Researcher: What is the target, and where does the binder sit?

Modeller: It is a toxin from Bacteroidales, possibly a single domain of it. The site spans several strands and their neighbouring loops and helices, with hydrophobic patches bordered by charged residues. All structures and changes in binding here are predicted, not measured.

Researcher: The target sequence is: MKTKQEVEQFLNQFNIKFDVWGIFYLNRDKNNEALKALGITAKARDEIVRQLKSDDYVETLQADFFNEMWVFGRDVDGSELYIKIALGQPNSNTICISFHVAEHPIKYVYK

The starting minibinder, of 63 residues, is: SEEELRRDLEQAAADGREYVRREVRNLAAEGSAGVSDEERERLEERAEAEMLSYVLADERHRR

Backbone model:
């Protein structure tokens, strides 16, 4: 369980790394299909990720031996998005593991 | 689906290799010395494992 302050600290670290190194989106079918389904560009996707706030937080998931995965939701133009990100390797891109329309209603912790 | 998971895992391995290509490019732009073939292989193995771990963790959570 992450506090709101821990989420804010994570997002600050994530966005600093994003600004310096960029972001790497995993090439998964759902992720690749999301841009077409939403009618948005890759640049708009980047901006949506950069605008995540602690109020959007859902949960933190453990990936064995590696960075934690941080899950967020956000309503964008009437579509509720499911977004999952991680810090990535030192001196390397941040990572987006999931970016797609939520398959189920999202339960937020701090909204 | 089982086919979707297999594709995700294949893509995760490829993603790990691409992630390292970007990492090496970033280090070069920062002015860092080049990366040996041996170090590149190590970075690729770690990145592949990391991307696979994310896909497998997602499968465990199923949502």
């Amino acid at each position: 369980m992450k506090t709101k302050q821990e989420v804010e600290q994570f997002l600050n670290q994530f966005n600093i790394k994003f600004d310096v190194w960029g972001i790497f989106y995993l090439n998964r079918d759902k992720n690749n299909e999301a841009l077409k389904a939403l009618g948005i560009t890759a640049k708009a996707r980047d901006e949506i990720v950069r605008q995540l706030k602690s109020d959007d937080y859902v949960e933190t998931l453990q990936a064995d031996f590696f960075n934690e995965m941080w899950v967020f939701g956000r309503d964008v133009d009437g579509s509720e998005l499911y977004i999952k990100i991680a810090l990535g390797q030192p001196n390397s891109n941040t990572i987006c593991i999931s970016f797609h329309v939520a398959e189920h209603p999202i339960k937020y912790v701090y909204k | 689906s089982e086919e979707e998971l297999r594709r995700d895992l294949e893509q995760a391995a490829a993603d790990g290799r691409e992630y390292v290509r970007r990492e090496v490019r970033n280090l070069a732009a920062e002015g860092s010395a080049g990366v040996s073939d041996e170090e590149r292989e190590r970075l690729e193995e770690r990145a592949e494992a990391e991307m696979l771990s994310y896909v497998l963790a997602d499968e465990r959570h199923r949502r």

How do they meet?

Modeller: On binder helix 1, D15 and Y19 lie against target F24 and hydrogen-bond to nearby loops. On helix 2, M51 and Y54 cover hydrophobic surface, while D58 forms salt bridges with target R28 and K84. Each variant is compared with the parent, the best design so far.

Researcher: Does E18F/A57Q/D58H hurt or help binding?

Modeller: It hurts predicted binding greatly. In the parent, binder E18 touches target F24, A57 fits against target A63 and M69, and D58 supplies salt bridges. The variant cannot be placed reliably, so lost charge and crowding are only possible causes.

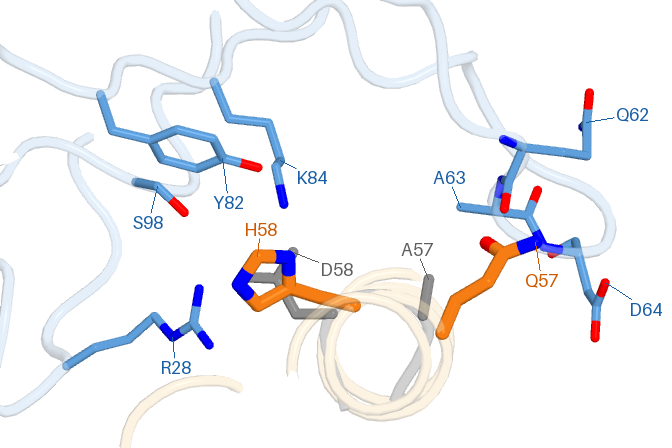
Binder D58H/A57Q is overlaid on the parent's pose near target R28, A63 and K84, with old side chains gray, new ones orange and target residues blue. These views use one predicted model apiece and draw its polar contacts as dashes; only those that persist from model to model count as bonds in the text.

Researcher: Would E23D/R46L/E50I/D58L be a step backward?

Modeller: Yes, predicted binding worsens. Binder D23 adds a hydrogen bond to target N93, but positions 46 and 50 lose theirs to target Q89. Binder L58 still touches target R28 and K84 without pairing with their charges. These polar losses probably outweigh the gain.

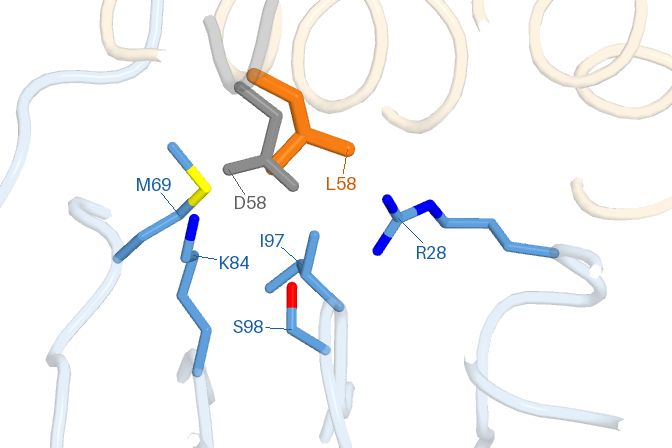
Binder D58L is shown with target R28, K84 and I97.

Researcher: How does D15W/E50L/S53L/H61T look for binding?

Modeller: Poor; modelled binding deteriorates sharply. Binder W15 still covers target F24 and L26 but gives up aspartate's hydrogen bonds to target N27. Binder L50 cannot hydrogen-bond to target Q89, while L53 and T61 keep their old neighbours. Bulk seems a poor substitute for those bonds here.

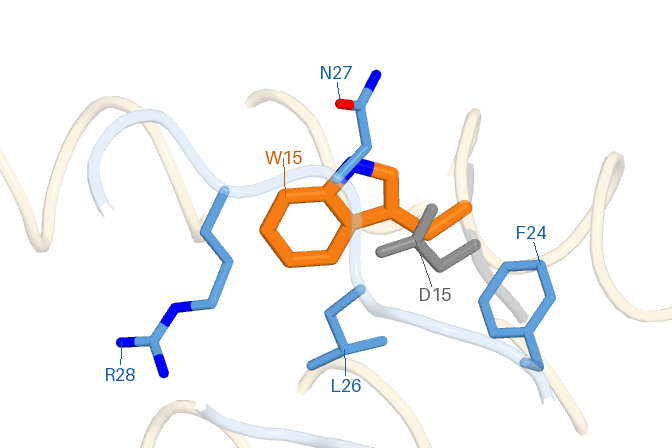
Binder D15W is shown with target F24, L26, N27 and R28.

Researcher: If D15V/R63P were made, would it lose grip?

Modeller: Yes, its grip is expected to loosen greatly, and no dependable bound arrangement emerges. Binder R63 only grazes the target, so I suspect position 15, where valine's side chain cannot hydrogen-bond to target N27. Proline could also contribute.

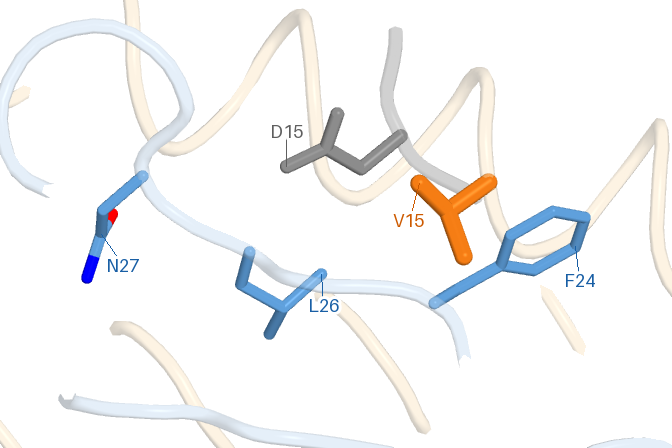
Binder D15V is shown with target F24, L26 and N27.

Researcher: Which way does affinity move with Y19L/R46L/E50D/R60Y?

Modeller: Steeply downward, in the prediction. Binder Y19 reaches the backbone of target Q89 and N93 with hydrogen bonds; leucine retains only the contact with target F24. Binder L46 loses target Q89. Target D64 also loses its salt bridge with binder R60 and faces binder D50, which probably repels it.

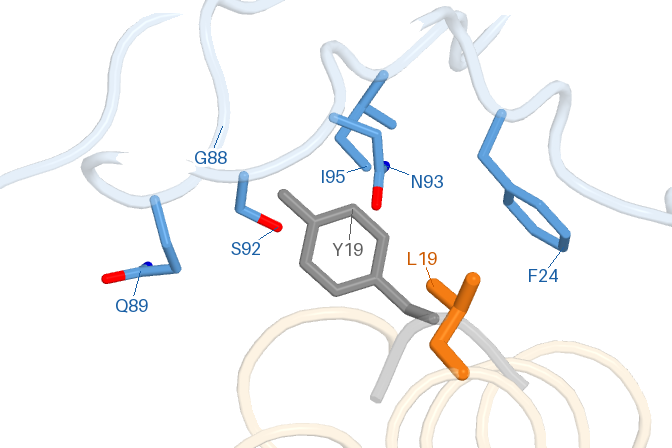
Binder Y19L is shown with target F24, Q89, N93 and I95.

Researcher: Does R22K/D58L help or hurt?

Modeller: It hurts computed binding badly, leaving the placement uncertain. Lysine keeps the charge of binder R22, which rests on target F24. Leucine removes the charge facing target R28 and K84, a plausible cost, although neither edit is isolated.

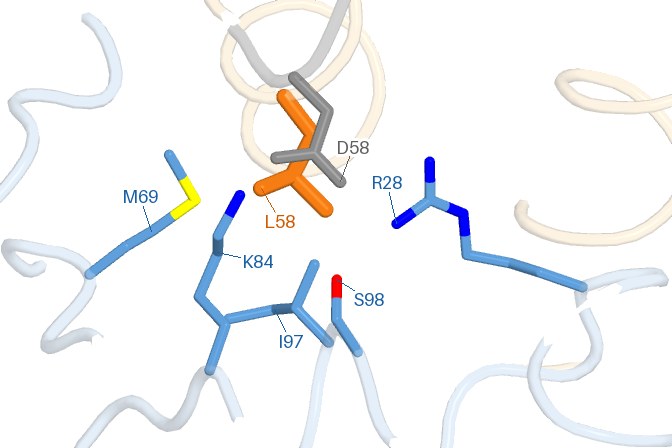
Binder D58L is overlaid on the parent's pose near target R28, K84 and S98.

Researcher: Would D8Y/R22D/D58Q/R60E set the binder back?

Modeller: Yes, predicted binding is far worse. The edits remove or reverse the charges that pair binder D8, D58 and R60 with the target, and put an acid beside target F24. A charge mismatch is plausible, but there is no trustworthy pose to inspect.

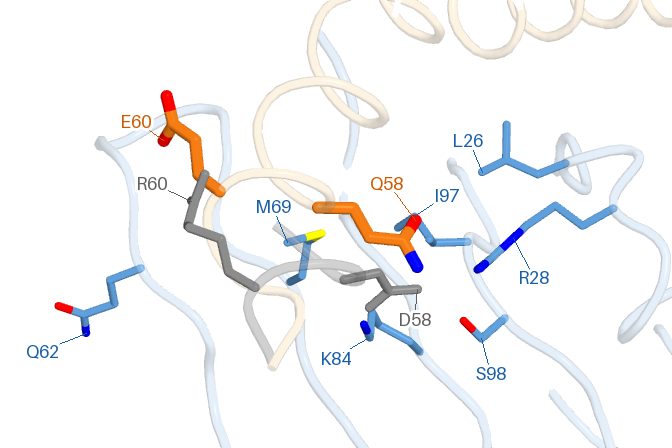
Binder D58Q/R60E is shown with target R28, Q62 and K84.

Researcher: How does N26Q/E30R look?

Modeller: Promising: predicted binding improves greatly, and this becomes the parent. Binder N26 already touches target W21; the longer glutamine adds hydrogen bonds to that residue's backbone and to target N93. Where binder E30 hardly reaches target W21, arginine lies against it and bonds to the backbone of target V20. Binder L27 joins the packing too. The longer side chains appear to secure this end of helix 1, though the credit cannot be divided.

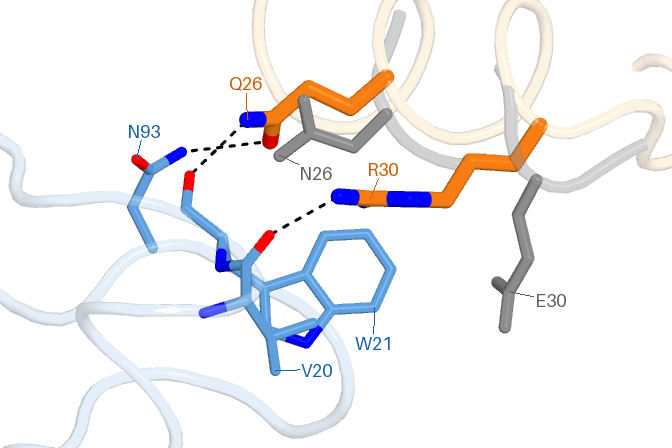
Binder N26Q/E30R is shown with target V20, W21 and N93.

Researcher: Would D8E/Y54F lose grip?

Modeller: Yes, its modelled grip loosens greatly. Binder D8 only brushes target R28 in this parent, and the longer E8 approaches the like charge of target D29. Binder F54 gains target F66 but loses N67, A86 and I95. Repulsion and a poorly seated ring may both matter in this pose.

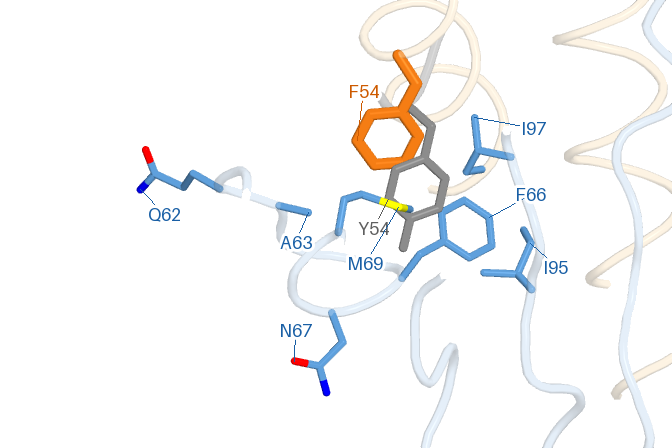
Binder Y54F is shown with target A63, F66, M69 and I97.

Researcher: Where does affinity go with R22H/E50L/Y54F?

Modeller: Downward, as predicted for the edits together. Binder H22 loses arginine's hydrogen bond to the backbone of target I23, and L50 loses glutamate's to target Q89. Binder F54 keeps most of tyrosine's contacts, making the missing bonds the likelier explanation.

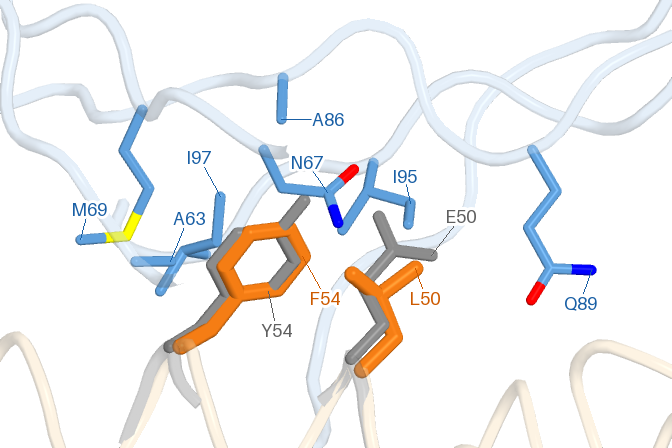
Binder Y54F/E50L is shown with target N67, M69, Q89 and I95.

Researcher: Does E23M/Y54F/H61A/R62N hurt or help?

Modeller: It hurts predicted binding. Binder M23 loses the hydrogen bond to target S92, F54 covers less of the site, and A61 leaves target L61. Binder N62 removes a positive charge near target R28 and K30 and bonds to target H104. The whole pose shifts, so blame is hard to assign.

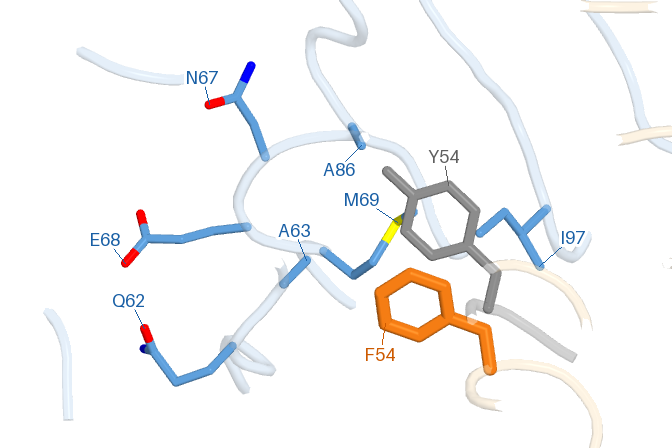
Binder Y54F is shown with target A63, M69 and I97.

Researcher: Would L27N/E44L/A47G be a step backward?

Modeller: No, it is a predicted step forward, and all these edits pass into the parent. Binder N27 keeps leucine's contact with target W21, and its amide adds a hydrogen bond to the backbone of target N91. That may explain the gain. Binder positions 44 and 47 make no lasting target contact before or after, but could act indirectly.

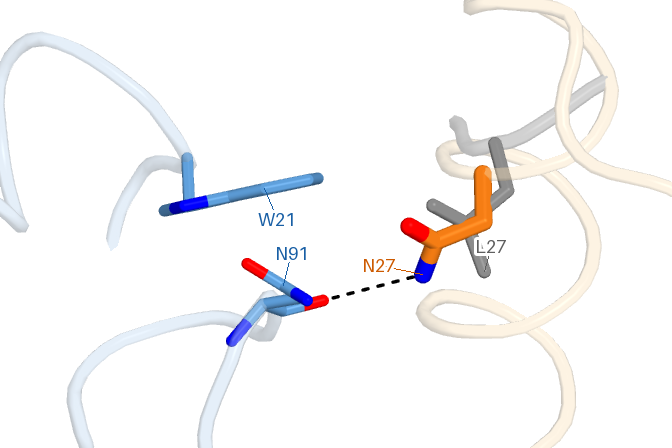
Binder L27N is shown with target W21 and N91.

Researcher: How does binding look with D15H/N27V/A49L/D58Q?

Modeller: Poor; computed binding falls sharply, with no reliable placement. The edits replace the binder's hydrogen-bonding partners for target N27 and N91, add bulk beside target F66, and remove the charge facing target R28 and K84. Any of these could contribute.

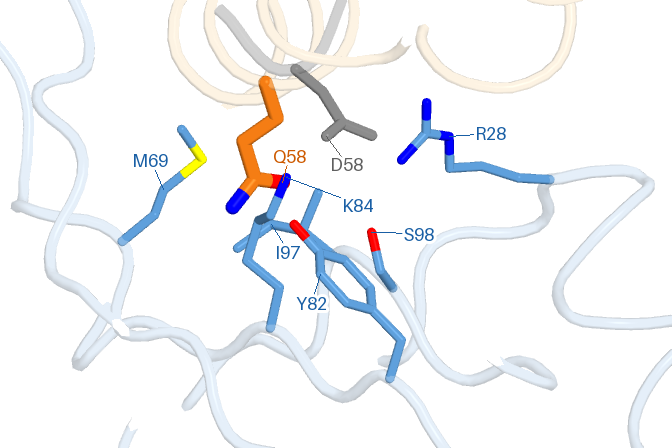
Binder D58Q is overlaid on the parent's pose near target R28, K84 and S98.

Researcher: If D8E/E50M/Y54F were made, would its hold weaken?

Modeller: No, its expected hold stays about the same, and the parent stands. Binder E8 preserves this parent's salt bridge with target R28. Binder M50 trades hydrogen bonds to target N67 and Q89 for packing against them and target I95. Binder F54 keeps tyrosine's neighbours and adds target N67. Gains and losses seem to cancel.

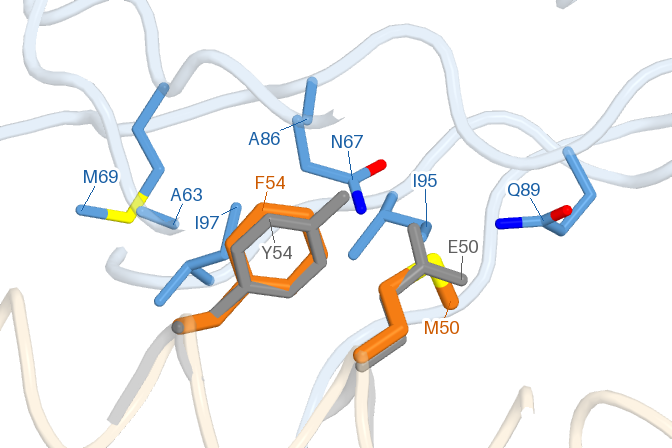
Binder Y54F/E50M is shown with target N67, M69, Q89 and I95.

Researcher: Which direction does affinity take with V35P/E50M/S53H/Y54F?

Modeller: Upward in the prediction, making this the parent. Binder M50 again reaches target I95, while F54 trades that contact for target N67. Binder position 53 leaves target F66, its histidine touching and hydrogen-bonding to target D64. Binder D58 and E59 gain salt bridges to target K30 and R28, respectively. Histidine may supply the advantage, but unlike the previous variant, this one also keeps binder D8 and adds P35, a loop residue without steady target contact.

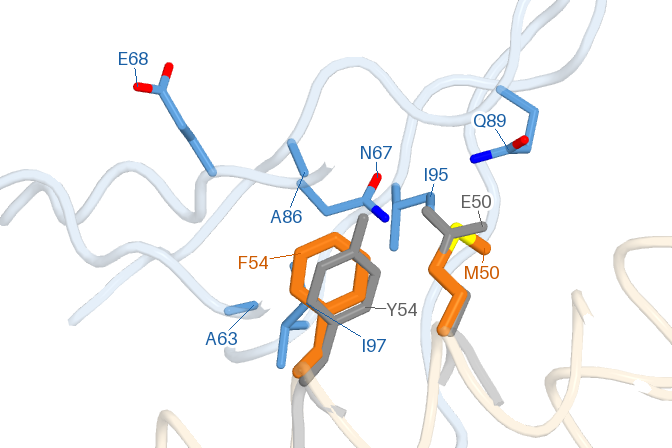
Binder Y54F/E50M is shown with target A63, N67, Q89 and I95.

Researcher: Does M50N/E59D/R63I help or hurt?

Modeller: It hurts modelled binding. Binder N50 loses methionine's packing and only skims target Q89. The shorter binder D59 no longer pairs with target R28, and I63 drops the salt bridge to the target's own E59. Binder H53 also leaves target D64, so the cost is probably shared.

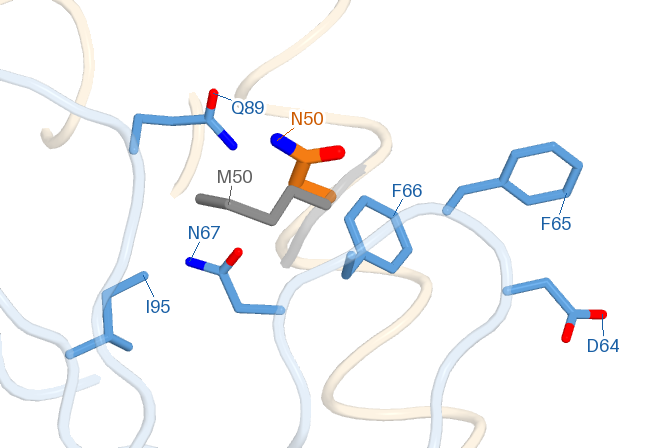
Binder M50N is shown with target N67, Q89 and I95.

Researcher: Would Q11I/Q26R/D58P/R63A be a setback?

Modeller: Yes, predicted binding worsens. Binder I11 settles against target N27, but R26 loses the hydrogen bond to target N93, and A63 the salt bridge to target E59. Binder P58 abandons target R28, K30 and K84, and proline may also disturb the helix.

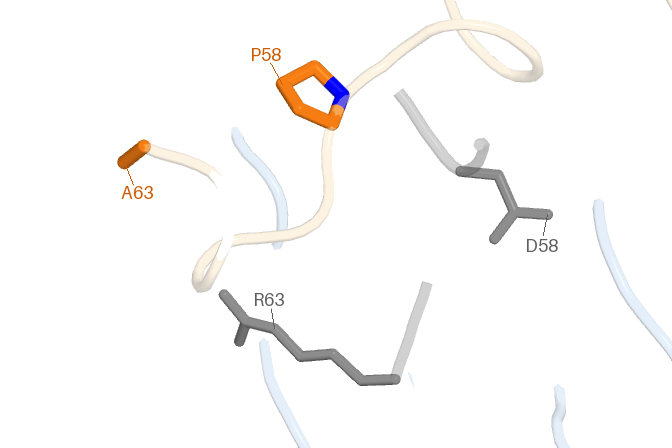
Binder D58P/R63A is shown with the parent laid onto the new pose and no target residue close enough to draw.

Researcher: How does Q11H/D15F/N27S/H53K look?

Modeller: Poor; predicted binding deteriorates greatly. Binder Q11 makes only glancing contacts, but D15, N27 and H53 hydrogen-bond to target N27, N91 and D64, respectively. Disrupting those bonds may be responsible, though the new pose is too uncertain to tell.

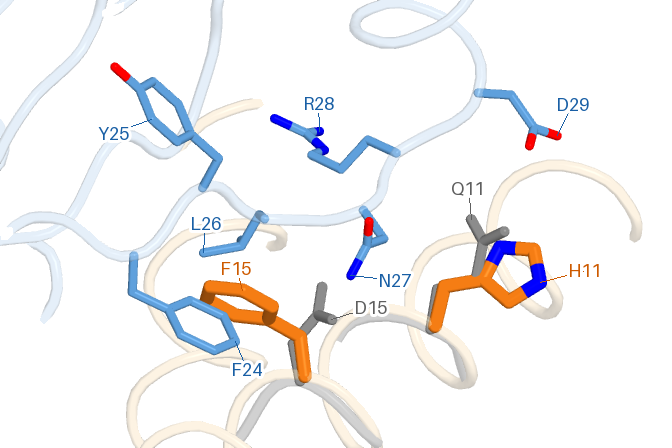
Binder D15F/Q11H is overlaid on the parent's pose near target F24, L26, N27 and D29.

Researcher: Which design is best overall?

Modeller: The one carrying N26Q/E30R, L27N/E44L/A47G and V35P/E50M/S53H/Y54F. It is predicted to bind far better than the start, with a confidently modelled interface. Its sequence is: SEEELRRDLEQAAADGREYVRREVRQNAARGSAGPSDEERERLLERGEAMMLHFVLADERHRR

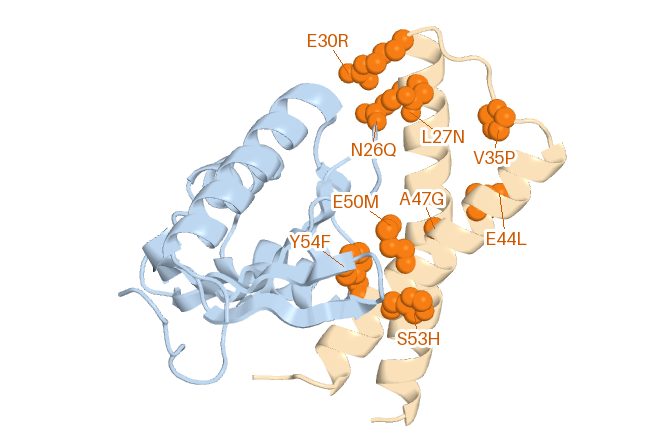
The final complex shows the target in pale blue and the binder in pale orange, with side chains changed from the start as orange spheres.

Researcher: What does this target want from a binder?

Modeller: On binder helix 1, the predictions favor D15 for hydrogen bonds to target N27, Y19 to span target F24 and the loop around Q89, and R22 beside target I23. Around target W21, they favor binder Q26, N27 and R30, polar side chains that both pack and bond to the target's backbone.

On helix 2, they favor hydrophobic M50 and M51 beside target I95, and an aromatic ring at 54 over target M69 and I97, with phenylalanine acceptable in some combinations. At the edges, binder H53 suits target D64, while acidic D58 and E59 complement the basic patch around target R28.

The predictions argue against replacing binder D15 or D58, since every variant doing so fares worse, and against shortening Y19 or bringing acids close to target D29 or D64. Because the edits come in groups, these preferences for individual positions remain inferences.